# Reading a nanobody interface on tropinone reductase I

A lone glutamate projects from a helix at this site on tropinone reductase I, from Pentapetalae. Around it lie two helical leucines, a stretch of β-sheet, a second helix and loops bearing charged side chains.

Target sequence: MAEAKINLGDRWSLKGLTALVTGGSRGIGHAIVEELARSGAVVHTCSRSQRDLHERLLEWESKGLKVTGSVCDLISRDEREKLMETVSSAFDGKLNILVSLAPY

Starting nanobody (VHH): EVQLVESGGGLVQAGESLRLSCAASGSISSFINVGWYRQPPGKQREGVAAIQLDGLPYYAESVKGRFAISKANAKNTVYLQMNSLRPEDTAVYYCKVLKKIRDYWGQGTQVTVSS

The two are predicted to dock like this:
């Protein structure tokens, strides 16, 4: 049985929505990314750790979840601004959900 | 609408190399995730390699150091260079792209590695 279908009710699906979750490679951020993607959202996430991020991205892709990612140090204003520009371009200016989490 | 056509598969001996190509019908610069997946005989489809928004490639542990993904935006093509092939690399290989919120898949190309 598909996990997202079991956990959601069809009337609250996130299909067609876009999300950015900062700090999604571990902990609570990882769980939020997975839950949003299982609900049908296209999720972009970021992490300072390239290794953790890539490991998570492979995991999510194997599950059929639509998740992409960038390596980003959220302390850096320039990197945060570049992240937002990249996400805006990728989502055609349409970001529906923003979850800002401190990185682990 | 994006259409993807894989090519470059075939039968090779262990230790040899193959280069897979995935030609896209749209501008590849607009894709936010490009990747290669494979389905070994009798098993579930698994991820092999991908290039993310930041341009960084990543690989499944089983292919690190042997496979290299790349893209040529001017040719609207994604490549998978597969070196030091092993019999366990035998699978149908698919390319996939994510554009905006939609996934697009190719029909696949067979790779068979004999010992």
């Amino acid at each position: 049985m598909a996990e997202a279908k079991i956990n959601l009710g069809d009337r609250w699906s996130l299909k067609g929505l876009t999300a950015l979750v900062t700090g999604g490679s571990r902990g609570i951020g990882h769980a939020i990314v997975e839950e949003l993607a299982r609900s049908g959202a296209v999720v972009h996430t970021c992490s300072r750790s390239q290794r953790d991020l890539h490991e998570r991205l492979l995991e999510w892709e194997s599950k059929g979840l639509k998740v992409t990612g960038s390596v980003c140090d959220l302390i850096s204003r320039d990197e945060r601004e570049k992240l937002m520009e990249t996400v805006s371009s990728a989502f055609d200016g349409k970001l529906n959900i923003l979850v800002s989490l401190a990185p682990y | 609408e994006v259409q993807l056509v894989e090519s470059g598969g075939g039968l090779v001996q262990a230790g040899e190399s193959l280069r897979l190509s995935c030609a896209a019908s749209g501008s590849i610069s607009s894709f936010i995730n490009v990747g290669w997946y494979r389905q070994p005989p009798g098993k579930q489809r698994e991820g092999v390699a991908a290039i993310q928004l930041d341009g960084l490639p990543y690989y499944a542990e089983s292919v690190k150091g042997r496979f290299a993904i790349s893209k040529a935006n001017a040719k609207n093509t994604v490549y998978l260079q597969m070196n030091s092939l092993r019999p366990e690399d035998t699978a149908v290989y698919y390319c996939k792209v994510l554009k905006k919120i939609r996934d697009y898949w190719g029909q696949g190309t067979q790779v068979t590695v004999s010992s």

Numbering runs sequentially along each chain and follows no antibody scheme. All structures here are computed rather than measured, so read every change in binding as a prediction. Each candidate makes replacements in the parent sequence, the best binder so far, and is compared with it.

## CDR2 and the flanking loops

Problem 1. Binder Leu56 rests on target Val71, Tyr58 covers target His54, Leu57 and Leu58, and Arg102 grazes target Lys66. What follows from Leu56→Thr, Tyr58→Ile and Arg102→Gln?

Solution. Computed binding goes down, and the parent stays. The model finds no reliable placement for this candidate. Smaller CDR2 side chains may cover the target less well, but the three effects cannot be separated.

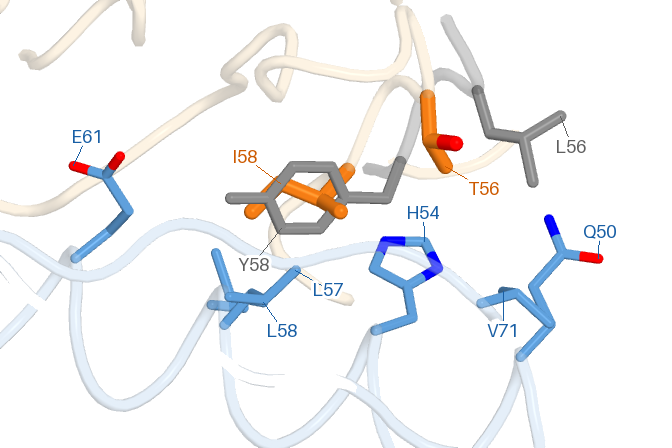
Tyr58→Ile and Leu56→Thr, with old side chains gray, new ones orange, and target residues including His54, Leu57, Leu58 and Val71 blue. Each close-up shows one of several predicted models, with close polar atoms joined by dashes; the text counts only contacts that most of the models share.

Problem 2. Binder Ile32 touches target Ala90, Tyr58 lies along the helix carrying target Leu58, and Lys100 forms a salt bridge with target Asp92. How do Ile32→Lys, Tyr58→Leu and Lys100→Trp fare?

Solution. They come out behind in the prediction and are dropped. The pose is too uncertain to read, though putting a charge against alanine and removing a salt bridge are both plausible costs.

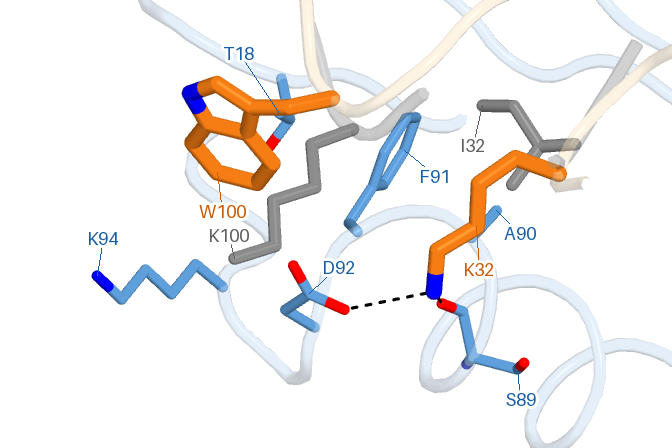
Lys100→Trp and Ile32→Lys near target Ala90, Phe91 and Asp92.

Problem 3. Binder Ile32 meets target Ala90, Leu98 skims target Val42, Lys66 and Thr68, and Arg102 brushes that same lysine. What do Ile32→Leu, Leu98→Trp and Arg102→Glu do?

Solution. They are predicted to boost binding, and all three enter the parent sequence. Trp98 lies across target Val42, Lys66, Val67 and Thr68, Leu32 reaches target Thr68 and Ala90, and Glu102 makes no lasting contact. Target Asp92 switches its salt bridge from binder Lys100 to Lys99. The broad indole probably covers the sheet better than leucine, although its contribution is not isolated.

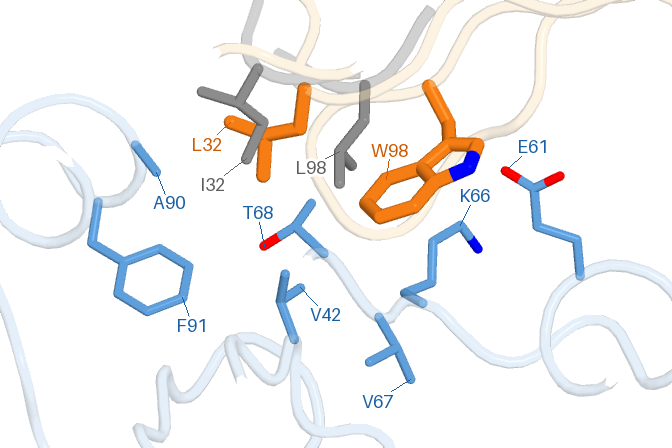
Leu98→Trp and Ile32→Leu with target Val42, Lys66, Val67, Thr68 and Ala90.

## The Glu61 helix and its neighboring strand

Problem 4. Binder Tyr58 now contacts target His54, Leu57, Leu58 and Glu61. What is the effect of Tyr58→His?

Solution. Computed binding is about level, so tyrosine stays. Histidine keeps these contacts except for Glu61, suggesting that a smaller flat ring can serve on this helix.

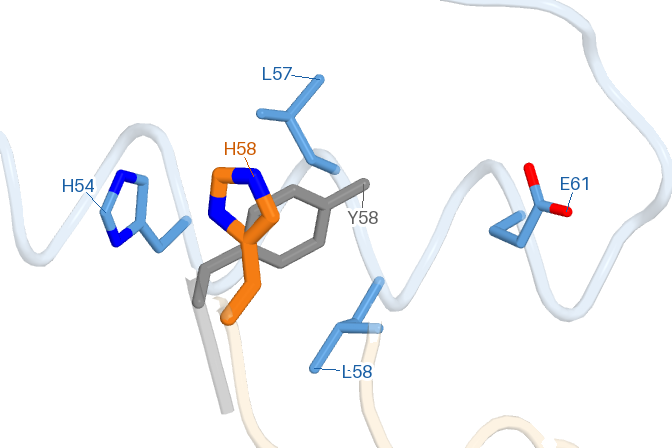
Tyr58→His beside target His54, Leu57, Leu58 and Glu61.

Problem 5. Binder Gln52 sits against target Leu57 and Thr68 and hydrogen-bonds to the backbone of target Val67 and Gly69. Binder Tyr59 just reaches target Leu58. How does the calculation treat Gln52→Phe with Tyr59→Val?

Solution. The pair is disfavored by the calculation and set aside. The nanobody shifts, bringing Phe52 onto target His54, Leu57 and Leu58, while Val59 has no stable partner. A phenyl ring cannot reproduce glutamine's hydrogen bonds, which may be what aligns CDR2 with the strand.

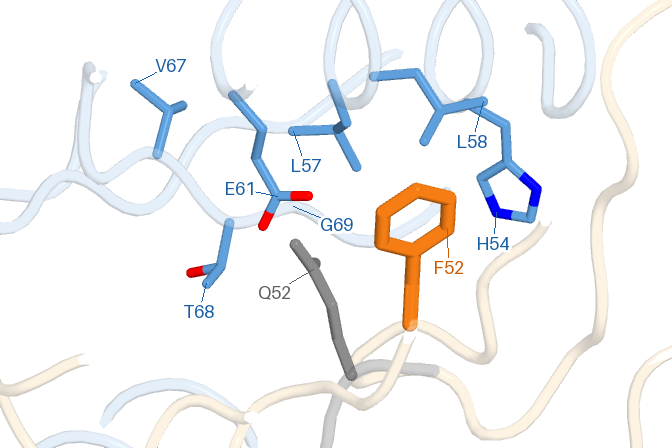
Gln52→Phe among target His54, Leu57, Leu58, Val67, Thr68 and Gly69.

## The patch around Ala90

Problem 6. Binder Leu53 leans on target Ala90. What happens with Leu53→Phe?

Solution. Computed binding goes up sharply, and Phe53 is carried forward. The ring touches target His44, Thr68 and Thr86 as well as Ala90. This single replacement earns the credit, probably because it fills the space between sheet and helix more fully.

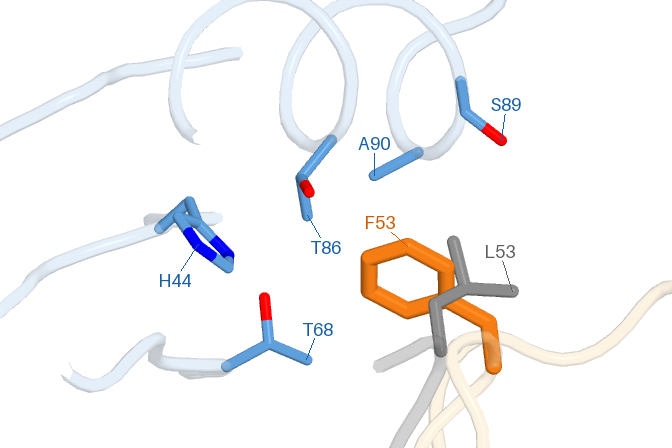
Leu53→Phe with target His44, Thr68, Thr86 and Ala90.

Problem 7. Binder Leu32 also rests against target Ala90. Where does Leu32→Ala leave the design?

Solution. It comes out far behind in the prediction, and leucine stays. Ala32 only grazes target Thr68, and salt bridges from binder Lys96 to target Glu61 and binder Lys99 to target Asp92 disappear. A methyl group seems too short to support this side of the interface.

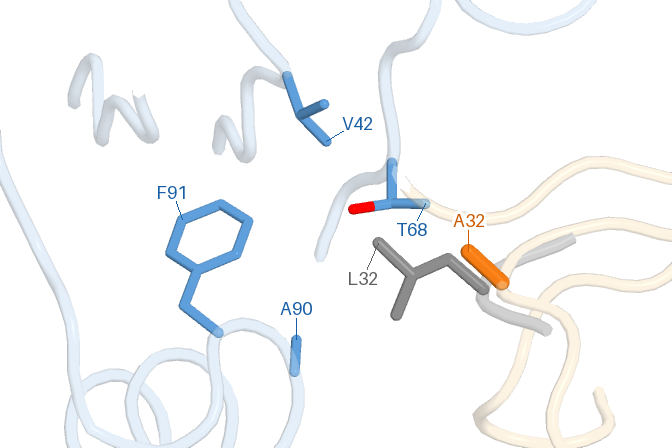
Leu32→Ala near target Val42, Thr68, Ala90 and Phe91.

Problem 8. Binder Phe53 spans target His44, Thr68, Thr86 and Ala90, and Leu56 brushes target His54 and Gly69. Binder Ile101 touches target Lys15 and has a backbone hydrogen bond to target Lys66. What comes of Phe53→Ile, Leu56→Phe and Ile101→Leu?

Solution. They are predicted to diminish binding greatly, and none is kept. Ile53 retains only target Ala90, and Phe56 finds no steady contact. Leu101 preserves the backbone bond and touches target Lys15 and Gly16. Reduced packing at binder position 53 is a possible cause, though the other replacements may share responsibility.

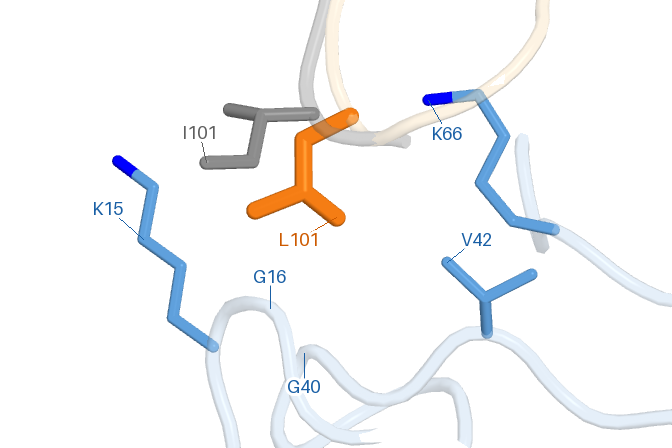
Ile101→Leu beside target Lys15, Gly16 and Lys66.

## CDR3 between Lys66 and Asp92

Problem 9. Binder Lys100 lies against target Val42, and binder Asp103 forms a salt bridge with target Lys66. How do Lys100→Leu and Asp103→Thr compare with the parent?

Solution. The prediction hardly moves, and the parent stands. Leu100 keeps the Val42 contact and adds a backbone hydrogen bond to target Lys66, to which Thr103 also hydrogen-bonds. Binder Lys99 loses its bridge to target Asp92. New hydrogen bonds may offset the lost charge pairs.

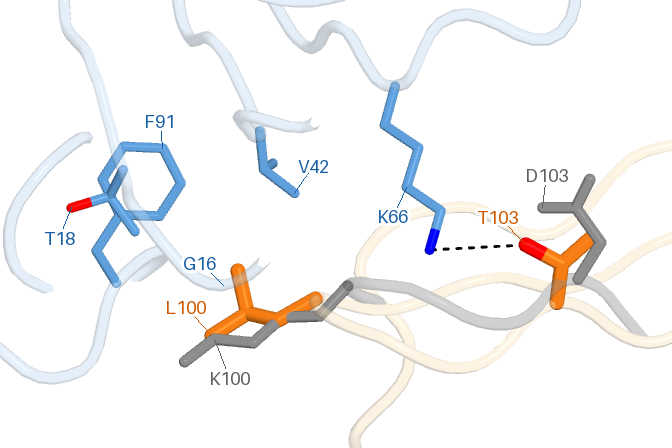
Lys100→Leu and Asp103→Thr with target Val42, Lys66 and Phe91.

Problem 10. Binder Pro57 lightly touches target His54, while binder Lys99 pairs with target Asp92. What results from Pro57→Lys and Lys99→Ser?

Solution. This candidate is favored by the calculation and becomes the parent sequence. Lys57 still only skims target His54, and Ser99 makes a backbone hydrogen bond to target Lys66. Binder Asn33 and Tyr58 gain hydrogen bonds to target Glu61, which loses its bridge to binder Lys96, and the binder's Gly47 backbone bonds to target Ser62. The benefit may come from this wider resettling and cannot be assigned to either replacement.

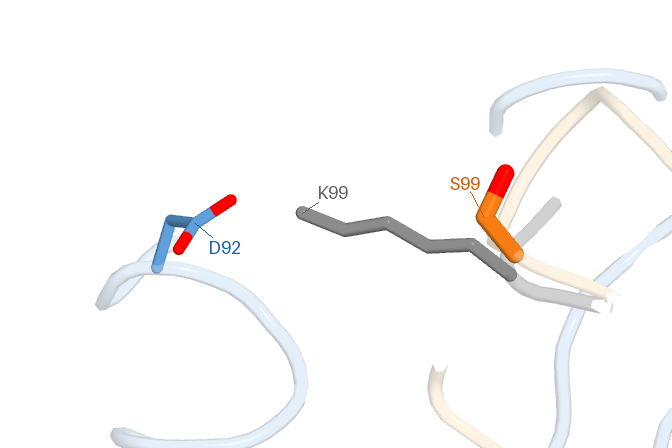
Lys99→Ser shown with target Asp92.

Problem 11. Binder Val34 has no persistent target contact, and Ile101 now only grazes target Lys15, Gly16 and Lys66. What do Val34→Met and Ile101→Thr bring?

Solution. Computed binding goes down steeply, so both are discarded. Met34 stays off the target, and Thr101 brushes target Lys66. Binder Leu32 loses target Ala90, and the bonds from binder Asn33 and Gly47 vanish. Methionine might disturb CDR1 from within, but direct contacts at the replaced positions do not explain the drop.

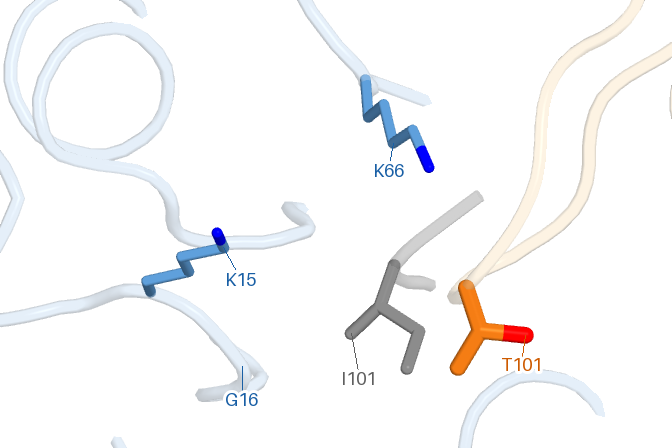
Ile101→Thr near target Lys15, Gly16 and Lys66.

Problem 12. In the current parent, binder Lys100 touches target Val42, makes a backbone hydrogen bond to target Lys66 and forms a salt bridge with target Asp92. What does Lys100→Leu do alone?

Solution. It is strongly disfavored by the calculation, with no dependable pose, and lysine stays. Candidate 9 tolerates the same replacement, but it still has Lys99, and in its parent Lys100 does not hold the bridge. With serine at 99, the loop probably depends on Lys100 for positive charge near target Asp92.

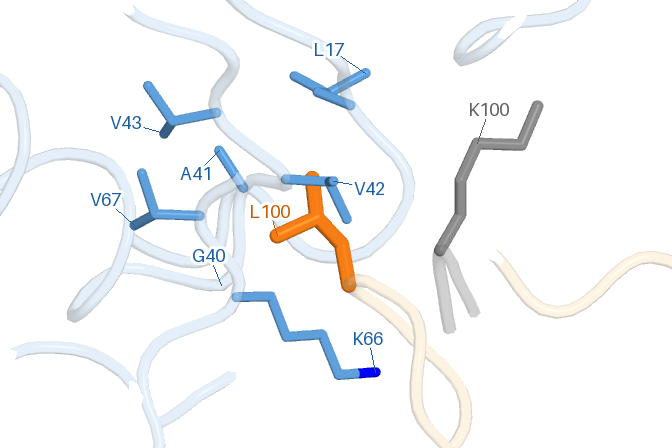
Lys100→Leu laid onto the parent's pose, near target Val42, Lys66 and Val67.

Problem 13. Binder Asp103 is now in only faint contact with target Lys66. How does Asp103→Thr fare by itself?

Solution. Predicted binding is essentially unchanged, and aspartate remains. Thr103 hydrogen-bonds to target Lys66, while binder Asn33 and Tyr58 lose their bonds to target Glu61. The gain and losses may cancel.

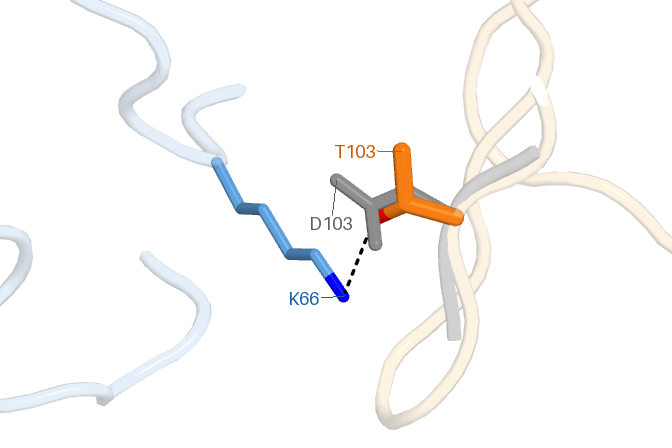
Asp103→Thr beside target Lys66.

## Across the sheet and its margins

Problem 14. Binder Leu32 meets target Ala90, Phe53 covers target Thr68, Thr86 and Ala90, and Lys100 engages target Val42, Lys66 and Asp92. What is expected of Leu32→Phe, Phe53→His and Lys100→Met?

Solution. The candidate falls far behind in the prediction and is not retained. Its placement is unresolved. Losing the lysine could suffice, as in candidate 12, so little can be concluded about the two new rings.

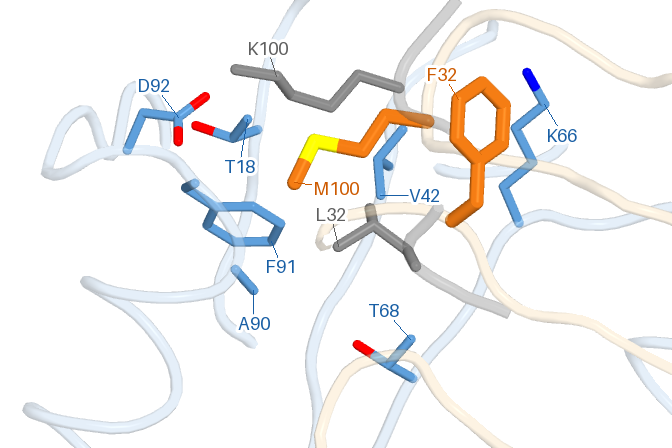
Lys100→Met and Leu32→Phe laid onto the parent's pose, with target Val42, Lys66, Ala90 and Asp92.

Problem 15. Binder Trp98 hydrogen-bonds to target Glu61 and lies over it and target Lys66, Val67 and Thr68. Binder Lys100 contacts target Val42, Lys66 and Asp92. What follows from Trp98→Arg with Lys100→Leu?

Solution. Together they are predicted to diminish binding severely, and the parent stays. Arg98 forms a salt bridge with target Glu61, bonds to the backbone of target Leu65 and touches Lys66, but leaves the strand uncovered. Leu100 moves against target Phe91. Because Lys100→Leu is very costly alone, arginine's own effect is unclear, beyond failing to compensate.

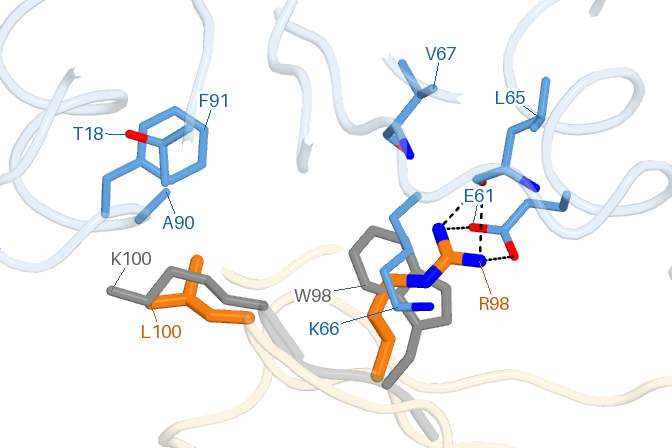
Trp98→Arg and Lys100→Leu among target Glu61, Leu65, Lys66 and Phe91.

Problem 16. Binder Asn33 hydrogen-bonds to target Glu61, and Asp103 skims target Lys66. What is the effect of Asn33→Thr and Asp103→Thr?

Solution. The calculation finds little difference, and neither is adopted. Thr33 grazes target Glu61 and Thr68, and Thr103 just reaches target Lys66. Binder Lys96 regains its salt bridge to Glu61, perhaps standing in for the lost hydrogen bond.

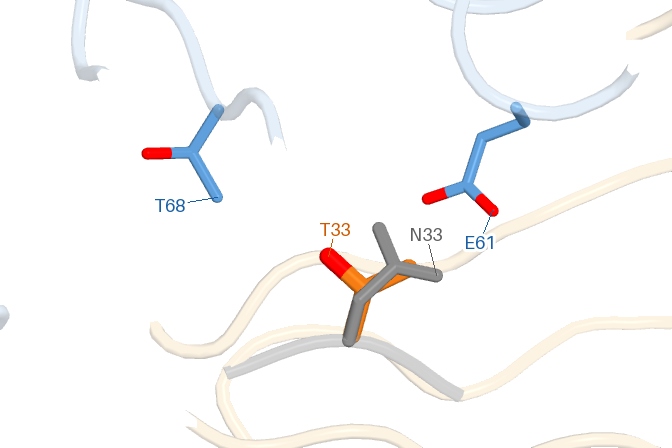
Asn33→Thr near target Glu61 and Thr68.

Problem 17. Binder Ile101 sits loosely by target Lys15, Gly16 and Lys66. What does Ile101→Thr do on its own?

Solution. Computed binding holds about steady, and isoleucine stays. Thr101 brushes only target Lys66, so there seems to be little packing to lose. This points to Val34→Met, alone or in combination, as the source of the drop in candidate 11.

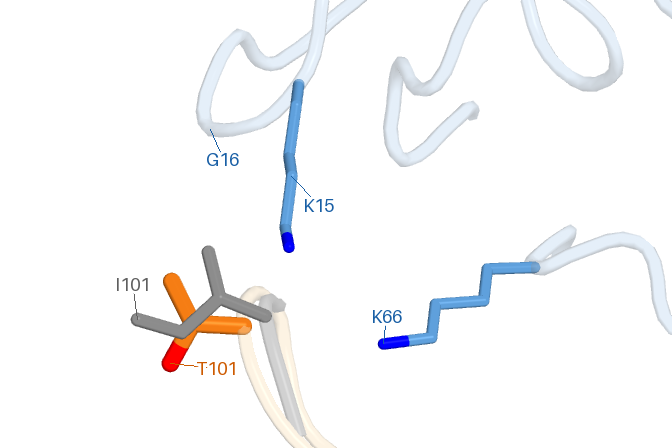
Ile101→Thr with target Lys15, Gly16 and Lys66.

Problem 18. Binder Phe53 rests on target Thr68, Thr86 and Ala90, and Ser99 has a backbone hydrogen bond to target Lys66. How do Phe53→Met and Ser99→Gly fare?

Solution. They roughly tie with the parent in the prediction and are not carried forward. Met53 only grazes target Ser89 and Ala90, while Gly99 keeps the backbone bond, which needs no side chain. Binder Asp54 now touches target Thr86, and binder Ile101 gains a backbone bond to target Lys66, possibly making up for the missing ring.

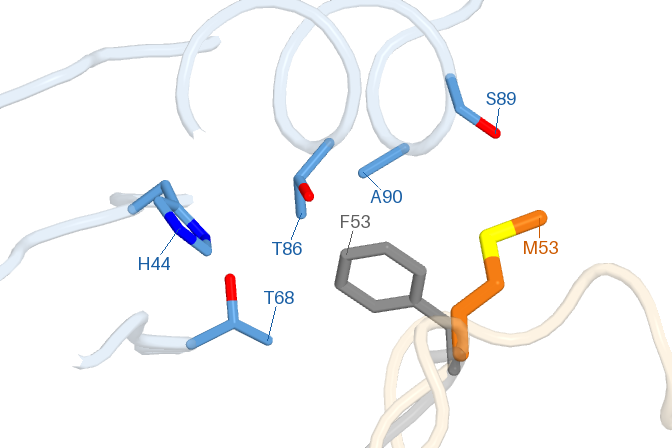
Phe53→Met among target Thr68, Thr86, Ser89 and Ala90.

## The whole interface

Candidate 10 is the overall best and comes out far ahead of the start in the prediction, with a confidently modeled interface. It carries Ile32→Leu, Leu53→Phe, Pro57→Lys, Leu98→Trp, Lys99→Ser and Arg102→Glu.

Final sequence: EVQLVESGGGLVQAGESLRLSCAASGSISSFLNVGWYRQPPGKQREGVAAIQFDGLKYYAESVKGRFAISKANAKNTVYLQMNSLRPEDTAVYYCKVWSKIEDYWGQGTQVTVSS

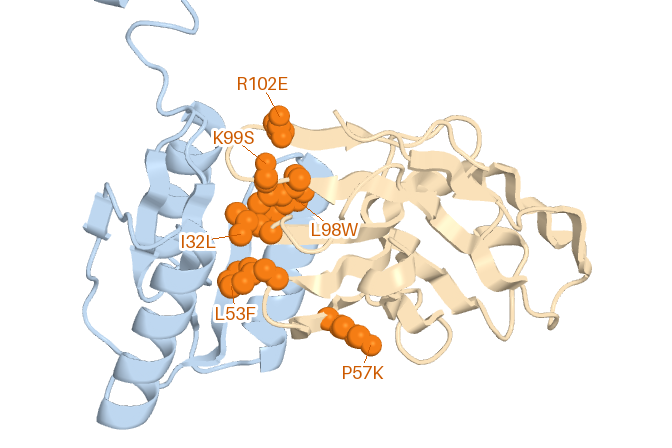
The final complex, with the target pale blue, the binder pale orange and side chains that differ from the start as orange spheres.

The predictions favor substantial nonpolar side chains around target Ala90: leucine at binder position 32 and phenylalanine at 53, although methionine at 53 is tolerated alongside Gly99. They favor designs with a flat ring, tyrosine or histidine, at binder position 58 against the Glu61 helix. Along the target's strand, the preferred designs combine the broad face of Trp98 with the hydrogen-bonding amide of Gln52. CDR3 is modeled bonding through its backbone to target Lys66 while Lys100 reaches target Asp92. Binder positions 33, 101 and 103 accept threonine with little predicted change.

The calculations argue most clearly against shrinking binder Leu32 to alanine and against giving up Lys100 once position 99 is serine. With less certainty, because these replacements come with others, they also discourage methionine at 34, phenylalanine at 52, isoleucine at 53 and aliphatic side chains at 58.